Scientist: The target, a DUF6922 domain-containing protein from Candidatus Gottesmanbacteria, is: MENAKLPTSLPREFYRYFWDVNAEKLNPAEHPKYVINRLMNIGNVPSIRWMRQSFSQELIVETVKTVRDFSSTTAMFWAHFYHIPREEVTCMQEPYLSMRRKFWHD

The starting nanobody, numbered sequentially rather than by an antibody scheme, is: QVQLQESGGGLVQAGGSLRLSCAASGRTSSLYSMGWFRQAPGKEREFVATVRLDYGLTVYADFVKGRFTLSRDNAKNMVYLQMNSLKPEDTAVYYCGASNSRIIGRRVREYNYWGQGTQVTVSS

Predicted starting complex, target first:
Amino acid sequence: MENAKLPTSLPREFYRYFWDVNAEKLNPAEHPKYVINRLMNIGNVPSIRWMRQSFSQELIVETVKTVRDFSSTTAMFWAHFYHIPREEVTCMQEPYLSMRRKFWHD
Amino acid sequence: QVQLQESGGGLVQAGGSLRLSCAASGRTSSLYSMGWFRQAPGKEREFVATVRLDYGLTVYADFVKGRFTLSRDNAKNMVYLQMNSLKPEDTAVYYCGASNSRIIGRRVREYNYWGQGTQVTVSS
Repeated sequence: MENAKLPTSLPREFYRYFWDVNAEKLNPAEHPKYVINRLMNIGNVPSIRWMRQSFSQELIVETVKTVRDFSSTTAMFWAHFYHIPREEVTCMQEPYLSMRRKFWHD
Repeated sequence: QVQLQESGGGLVQAGGSLRLSCAASGRTSSLYSMGWFRQAPGKEREFVATVRLDYGLTVYADFVKGRFTLSRDNAKNMVYLQMNSLKPEDTAVYYCGASNSRIIGRRVREYNYWGQGTQVTVSS
């Protein structure tokens, strides 16, 4: 199935995952990694399905590899799902790995 | 263990422009956002603008109305606030704030580190 152009607005049903911005004005085409990262961390099944249908696998993989803003569990899951070597995932490298353990355990 | 230093404040006539800078040093890899707040005499510190450092996503207070632009230079650990079309009511001490929270915050309590502030005075 051919992917459409990148979405320029969020479906209203997913606004609740983006409470820290004005979700109505958020343009996923301008900040795709932010949207992908947020849904990967806290989205529900419908939002994950939408994310995978809306963005190319290449962009999703790039997000997992380069964005440090993941919980450890989330990063491990998606890296495994997309067969991304651990050494290529930024948030699984120092210093982010050590900072995440400290924050997580207090 | 993050230090923030503001610069660029000053006196400007209404309608004029200023560019504020904020340099971060120390454990800057822990930061997710940097932004600007302002405080006029006798008022509470209020949100102006913030940027998610990883994404460049910016959020502005409603009163900005396109007059200010926040940008970042991650290589230099700098953020810049370009303030155009300045009004006398923009007169305040402008504070740089930084947060180690993954969530974009618009409230003072959501920022962990602060600079000492830079005065912006807009004369009529």

What is the site like?

Colleague: Target loops present Trp19, Asp20, His31 and the stretch from Val67 to Ser71, including Arg68 and Asp69. Helices supply Lys33, Tyr34, Asn37, Arg38 and a patch from Pro95 to Arg100. All structures and binding effects here are computed, not measured.

Scientist: Binder Arg52, in CDR2, forms a salt bridge with target Asp69 but lies near target Arg38. Tell me whether p.Arg52Tyr leaves predicted binding better or worse.

Colleague: Far better, so it becomes the best design so far. The pose shifts, and the tyrosine packs against target Asp20 and Tyr34, hydrogen bonding to Asp20. Relief from repulsion by Arg38 probably contributes.

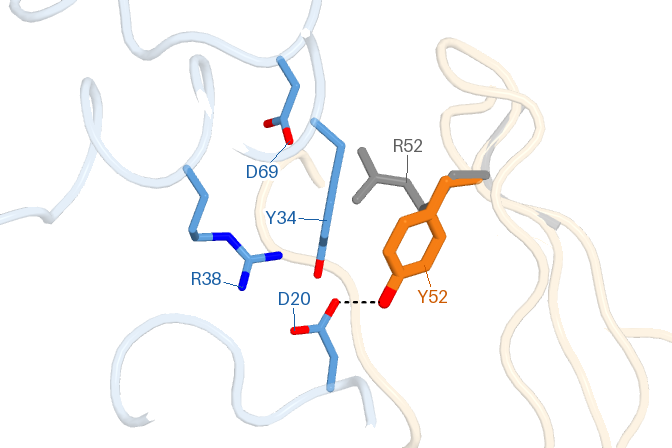
The p.Arg52Tyr edit, with the old side chain gray, the new one orange, and target Asp20, Tyr34, Arg38 and Asp69 blue. The close-ups each come from a single predicted structure, whose polar contacts are dashed; only those that persist from model to model count as bonds in the text.

Scientist: Binder Leu57, also in CDR2, rests against target His31 and Tyr34. Is p.Leu57Gly bad news for modelled binding?

Colleague: Yes, very bad. No reliable pose emerges. Glycine has no side chain to cover those rings, and may also loosen the loop.

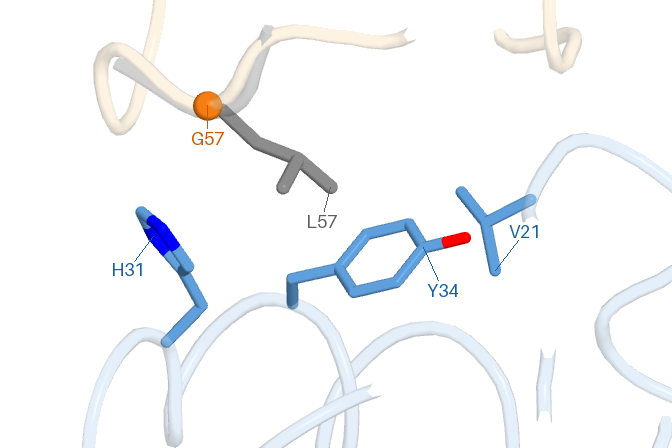
The p.Leu57Gly edit, laid onto the earlier pose, with target Val21, His31 and Tyr34.

Scientist: In CDR1, binder Tyr32 lies against target Arg68 and Asp69. Can p.Tyr32Gly be regarded as beneficial?

Colleague: No, it is predicted to be detrimental. Glycine makes no lasting contact, and binder Arg106 leaves target Asp20. The ring's broad surface presumably supports the Arg68 loop.

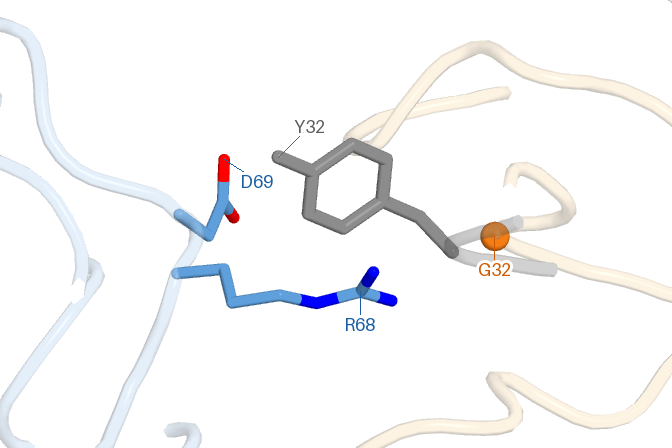
The p.Tyr32Gly edit with target Arg68 and Asp69.

Scientist: Binder Asp54, in CDR2, has a salt bridge to target Arg68 and a hydrogen bond to its backbone. Does p.Asp54Asn sacrifice binding strength?

Colleague: Yes, predicted strength drops. Asparagine hydrogen bonds to target Asp69 instead, as does binder Tyr55. Here the new bonds apparently fail to repay the loss at Arg68.

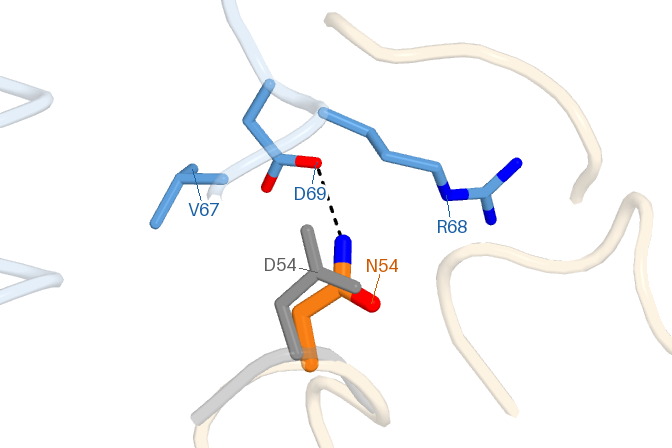
The p.Asp54Asn edit with target Val67, Arg68 and Asp69.

Scientist: Back to binder Leu57, on target His31 and Tyr34. Can the p.Leu57Asn mutant out-bind the best design so far?

Colleague: No, it is predicted to fall far short. Asparagine retains His31 but loses Tyr34. Though similar in size to leucine, it is polar, which suggests this spot favors a hydrophobic side chain.

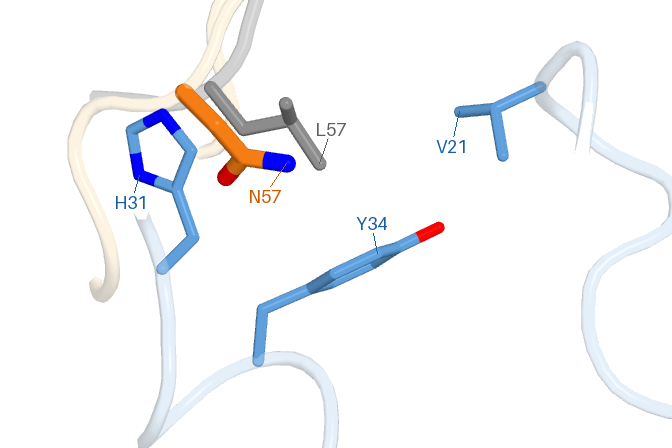
The p.Leu57Asn edit with target Val21, His31 and Tyr34.

Scientist: Binder Leu31, in CDR1, bonds through its backbone to target Arg68, which Asp54 also holds. Binder Tyr52 touches target Asp20 and Tyr34, while binder Tyr55 spans His31, Lys33, Tyr34, Asn37 and Val67. Does p.Leu31Glu + p.Tyr52Ile + p.Asp54Asn + p.Tyr55Val hurt binding?

Colleague: Yes, badly in the prediction, with no dependable pose. Shrinking two aromatic side chains plausibly removes much packing, but no single edit can take the blame.

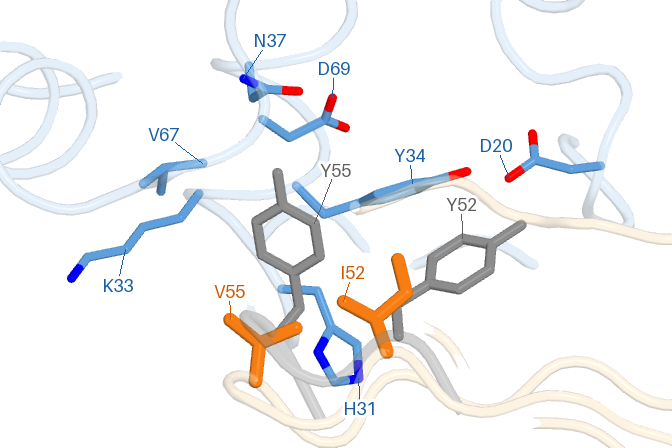
The p.Tyr55Val and p.Tyr52Ile edits, laid onto the earlier pose, with target Asp20, Lys33, Tyr34 and Asn37.

Scientist: Binder Tyr52 hydrogen bonds to target Asp20 and shares target Tyr34 with binder Leu57, which also touches His31. Is p.Tyr52Phe + p.Leu57Asp expected to bind better or worse?

Colleague: Worse, and in a different pose. Phenylalanine keeps Tyr34 but lacks the hydroxyl for Asp20. Aspartate lies along target His31 to Lys33 and bonds to the backbone of Lys33 and Tyr34. Those bonds may not replace leucine's packing, though either edit could be responsible.

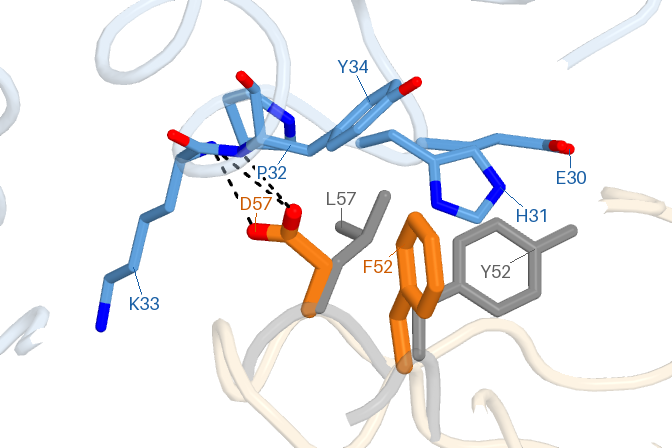
The p.Leu57Asp and p.Tyr52Phe edits, with the old binder laid onto the new pose, near target His31, Pro32, Lys33 and Tyr34.

Scientist: Binder Ser29, in CDR1, has a backbone hydrogen bond to target Arg68, and Tyr52 still meets target Asp20 and Tyr34. Is p.Ser29Tyr + p.Tyr52Leu bad news?

Colleague: No, it is good news for predicted binding, and both edits are kept. Tyr29 retains the backbone bond and reaches target Pro95 and Met99. Leu52 holds Tyr34, and binder Arg102 regains a salt bridge with target Asp69. The added hydrophobic contact may help, but the edits' shares are unknown.

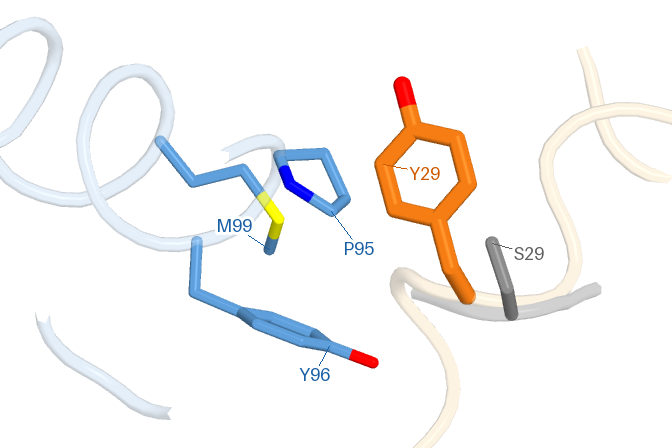
The p.Ser29Tyr edit with target Pro95, Tyr96 and Met99.

Scientist: Binder Leu31 bonds to target Arg68 by its backbone, and Ile103, in CDR3, sits on target Trp19 and Asp20. Is p.Leu31Tyr + p.Ile103Asn beneficial?

Colleague: No, it looks inconsequential in the model, so neither edit stays. The backbone bond survives. Asn103 keeps both contacts and adds a hydrogen bond to target Arg38, while binder Tyr55 loses one to target Asp69. Gain and loss may cancel.

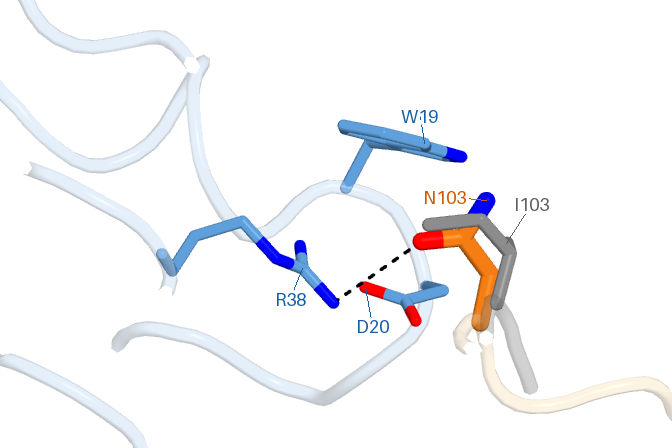
The p.Ile103Asn edit with target Trp19, Asp20 and Arg38.

Scientist: Binder Tyr29 touches target Arg68, Pro95 and Met99, binder Tyr55 and Leu57 cover the area around target Tyr34, and Arg102, in CDR3, pairs with target Asp69. Does p.Tyr29Lys + p.Tyr55Trp + p.Leu57Ala + p.Arg102Ser sacrifice strength?

Colleague: Yes, modelled binding weakens, and the pose shifts. Lys29 and Ala57 only graze the target. Trp55 keeps target His31 and Tyr34 but moves toward Val21 and Leu26, and Ser102 bonds to target Arg38 and Asp69. Binder Leu31 and Asp54 release target Arg68, so several losses probably add up.

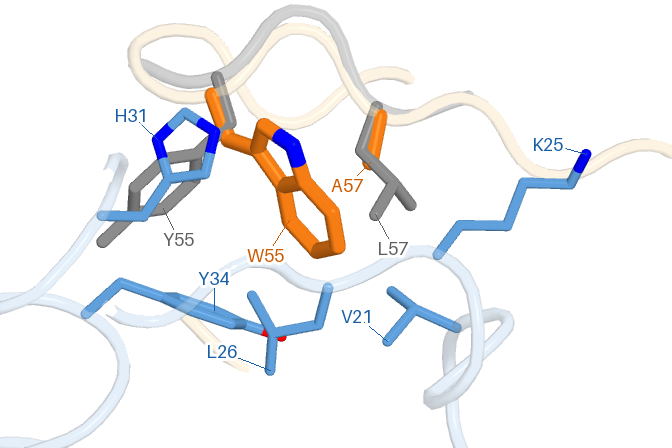
The p.Tyr55Trp and p.Leu57Ala edits, with the old binder laid onto the new pose, near target Val21, Leu26, His31 and Tyr34.

Scientist: Binder Leu31 and Asp54 hold target Arg68, Thr58 in CDR2 has no stable contact, and Ile103 touches target Trp19 and Asp20. Can p.Leu31Ile + p.Asp54Ser + p.Thr58Ala + p.Ile103Tyr out-bind the best design so far?

Colleague: Yes, it is predicted to, and all four edits carry forward. Ile31 keeps the backbone bond, Ser54 hydrogen bonds to target Asp69, Ala58 stays uninvolved, and Tyr103 extends to target Arg38. The salt bridges from binder positions 54 and 102 both go, so they seem dispensable in this combination. Which edit drives the gain is unclear.

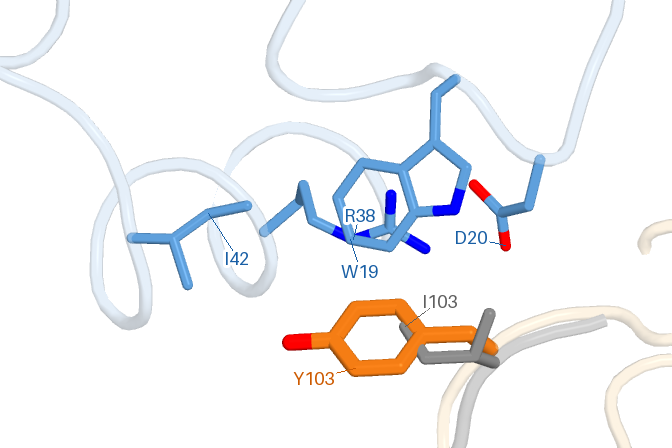
The p.Ile103Tyr edit with target Trp19, Asp20, Arg38 and Ile42.

Scientist: Binder Tyr32 now hydrogen bonds to target Arg100 besides lying on Arg68 and Asp69. Does p.Tyr32Gly hurt in this setting?

Colleague: Yes, it hurts predicted binding. All three contacts vanish. Two backgrounds now suggest that this side chain supports the interface.

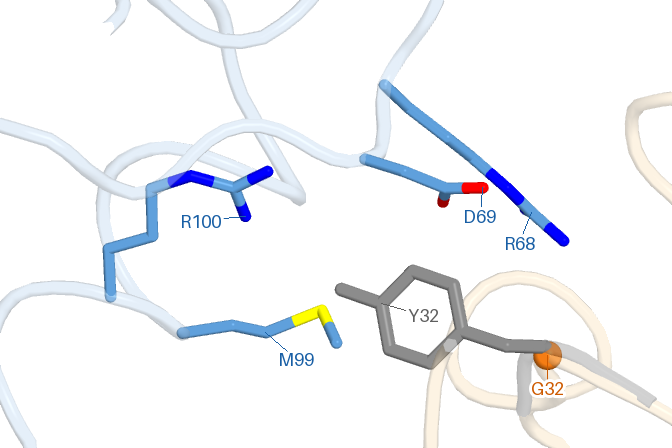
The p.Tyr32Gly edit with target Arg68, Asp69, Met99 and Arg100.

Scientist: Binder Tyr103 covers target Trp19, Asp20 and Arg38. Does p.Tyr103His leave binding better or worse?

Colleague: Neither; computed binding is about equal, and tyrosine stays. Histidine keeps Trp19 and Asp20 without reaching Arg38, so that extra contact probably adds little.

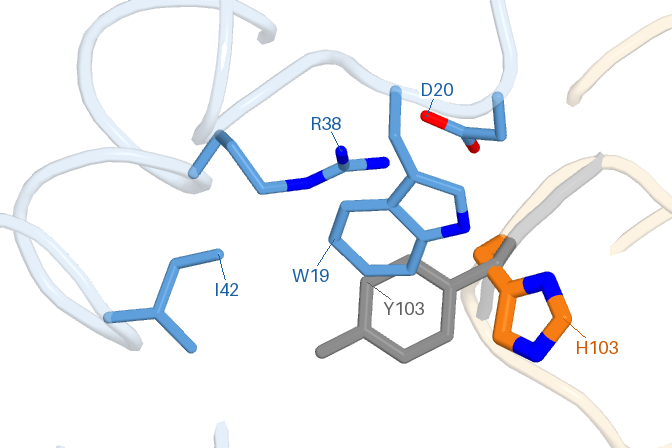
The p.Tyr103His edit with target Trp19, Asp20, Arg38 and Ile42.

Scientist: Binder Ile31 has its backbone bond to target Arg68, and Tyr103 its contacts with target Trp19, Asp20 and Arg38. Is p.Ile31Leu + p.Tyr103Pro bad news?

Colleague: Yes, predicted binding is far worse. Proline still touches Trp19 and Asp20, but binder Leu31 and Tyr32 both lose target Arg68. Proline restricts the backbone and might distort CDR3, although this pair alone cannot establish that.

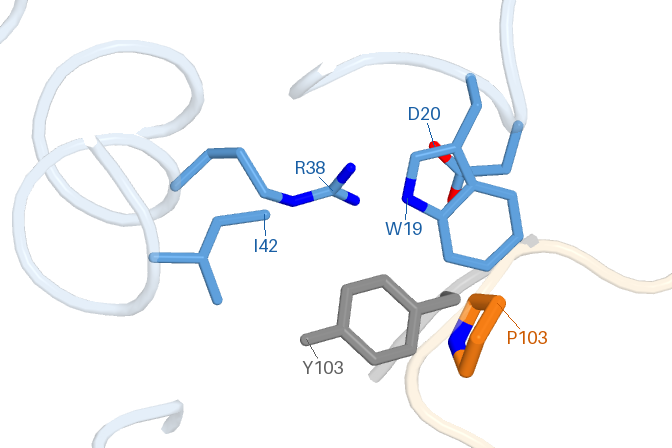
The p.Tyr103Pro edit with target Trp19, Asp20, Arg38 and Ile42.

Scientist: Binder Leu52 leans on target Tyr34. Ile104, in CDR3, packs against target Asp20 and bonds to it through its own backbone. Is p.Leu52Phe + p.Ile104Asn beneficial?

Colleague: No, it is predicted to be highly detrimental, with no trustworthy pose. Phenylalanine might crowd Tyr34 here, or asparagine might unsettle the loop at Asp20. Their effects cannot be separated.

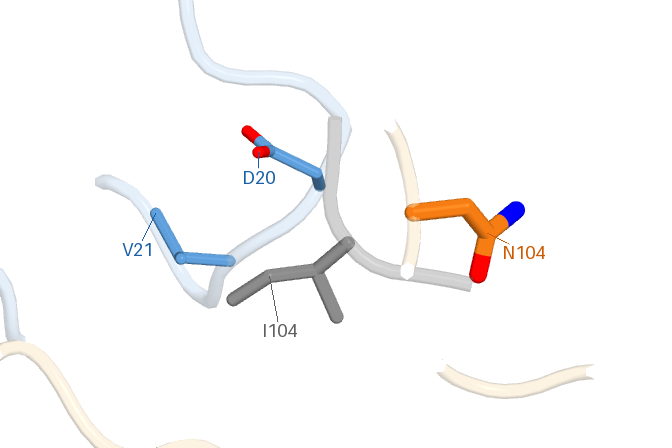
The p.Ile104Asn edit with target Asp20 and Val21.

Scientist: In CDR2, binder Leu53 just brushes target Arg68, while Tyr55 contacts target Lys33, Tyr34, Val67 and Asp69 and hydrogen bonds to Asn37. Does p.Leu53Val + p.Tyr55Ile sacrifice strength?

Colleague: Yes, expected strength falls. Valine remains peripheral, isoleucine loses Lys33 and the Asn37 hydrogen bond, and binder Ser54 switches from target Asp69 to Arg68. Losing tyrosine's reach and hydroxyl is the likelier cause, though it is not isolated.

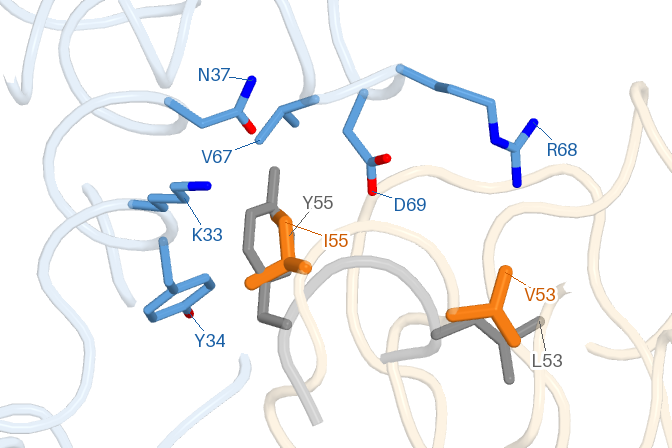
The p.Tyr55Ile and p.Leu53Val edits with target Lys33, Tyr34, Asn37, Val67, Arg68 and Asp69.

Scientist: Binder Ile31 meets target Arg68 through its backbone. Can p.Ile31Leu alone out-bind the best design so far?

Colleague: No, the prediction is a tie, so isoleucine stays. Leucine makes the same backbone bond. That points to proline at 103 as the main cause of the earlier pair's large loss.

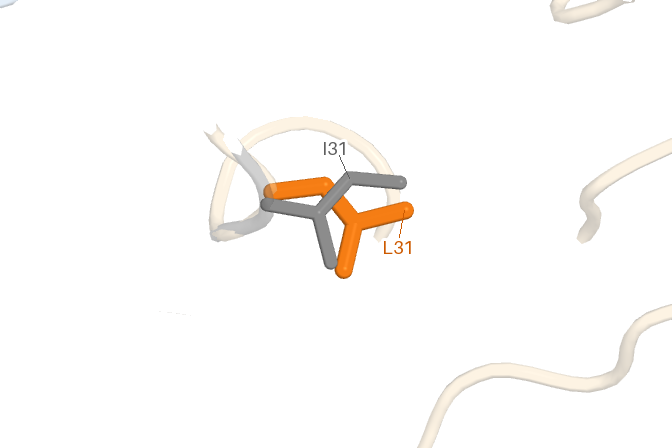
The p.Ile31Leu edit, with no target residue close enough to be drawn.

Scientist: Which design is best overall?

Colleague: The one carrying p.Ser29Tyr + p.Leu31Ile + p.Arg52Leu + p.Asp54Ser + p.Thr58Ala + p.Ile103Tyr. It is predicted to bind far better than the start, with a confidently modelled interface.

Its sequence is: QVQLQESGGGLVQAGGSLRLSCAASGRTYSIYSMGWFRQAPGKEREFVATVLLSYGLAVYADFVKGRFTLSRDNAKNMVYLQMNSLKPEDTAVYYCGASNSRYIGRRVREYNYWGQGTQVTVSS

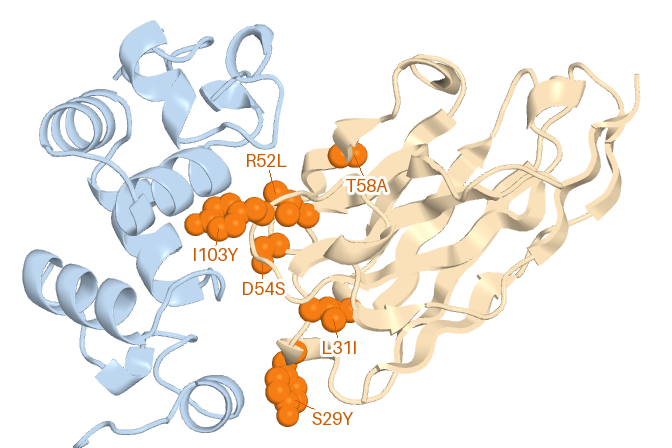
The whole final complex, with the target pale blue, the binder pale orange and side chains that differ from the start as orange spheres.

Scientist: What does this target want from a binder?

Colleague: The predictions favor covering target Tyr34 and its neighbors with a hydrophobic leucine at binder position 57, a tyrosine at 55 that can hydrogen bond to Asn37, and leucine or tyrosine at 52. They favor binder Tyr32 against target Arg68 and Asp69, with backbone bonds to Arg68 from positions 29 and 31. Tyr29, reaching target Pro95 and Met99, and Ser54, bonding to Asp69, also appear favorable, though only as parts of combinations.

In CDR3, binder position 103 accepts tyrosine or histidine against target Trp19 and Asp20, and Ile104 is worth keeping at Asp20. The predictions argue against arginine at 52 near target Arg38, glycine at 32, glycine or polar residues at 57, asparagine in place of Asp54, and probably proline at 103. Overall, they favor close packing and hydrogen bonds more than salt bridges.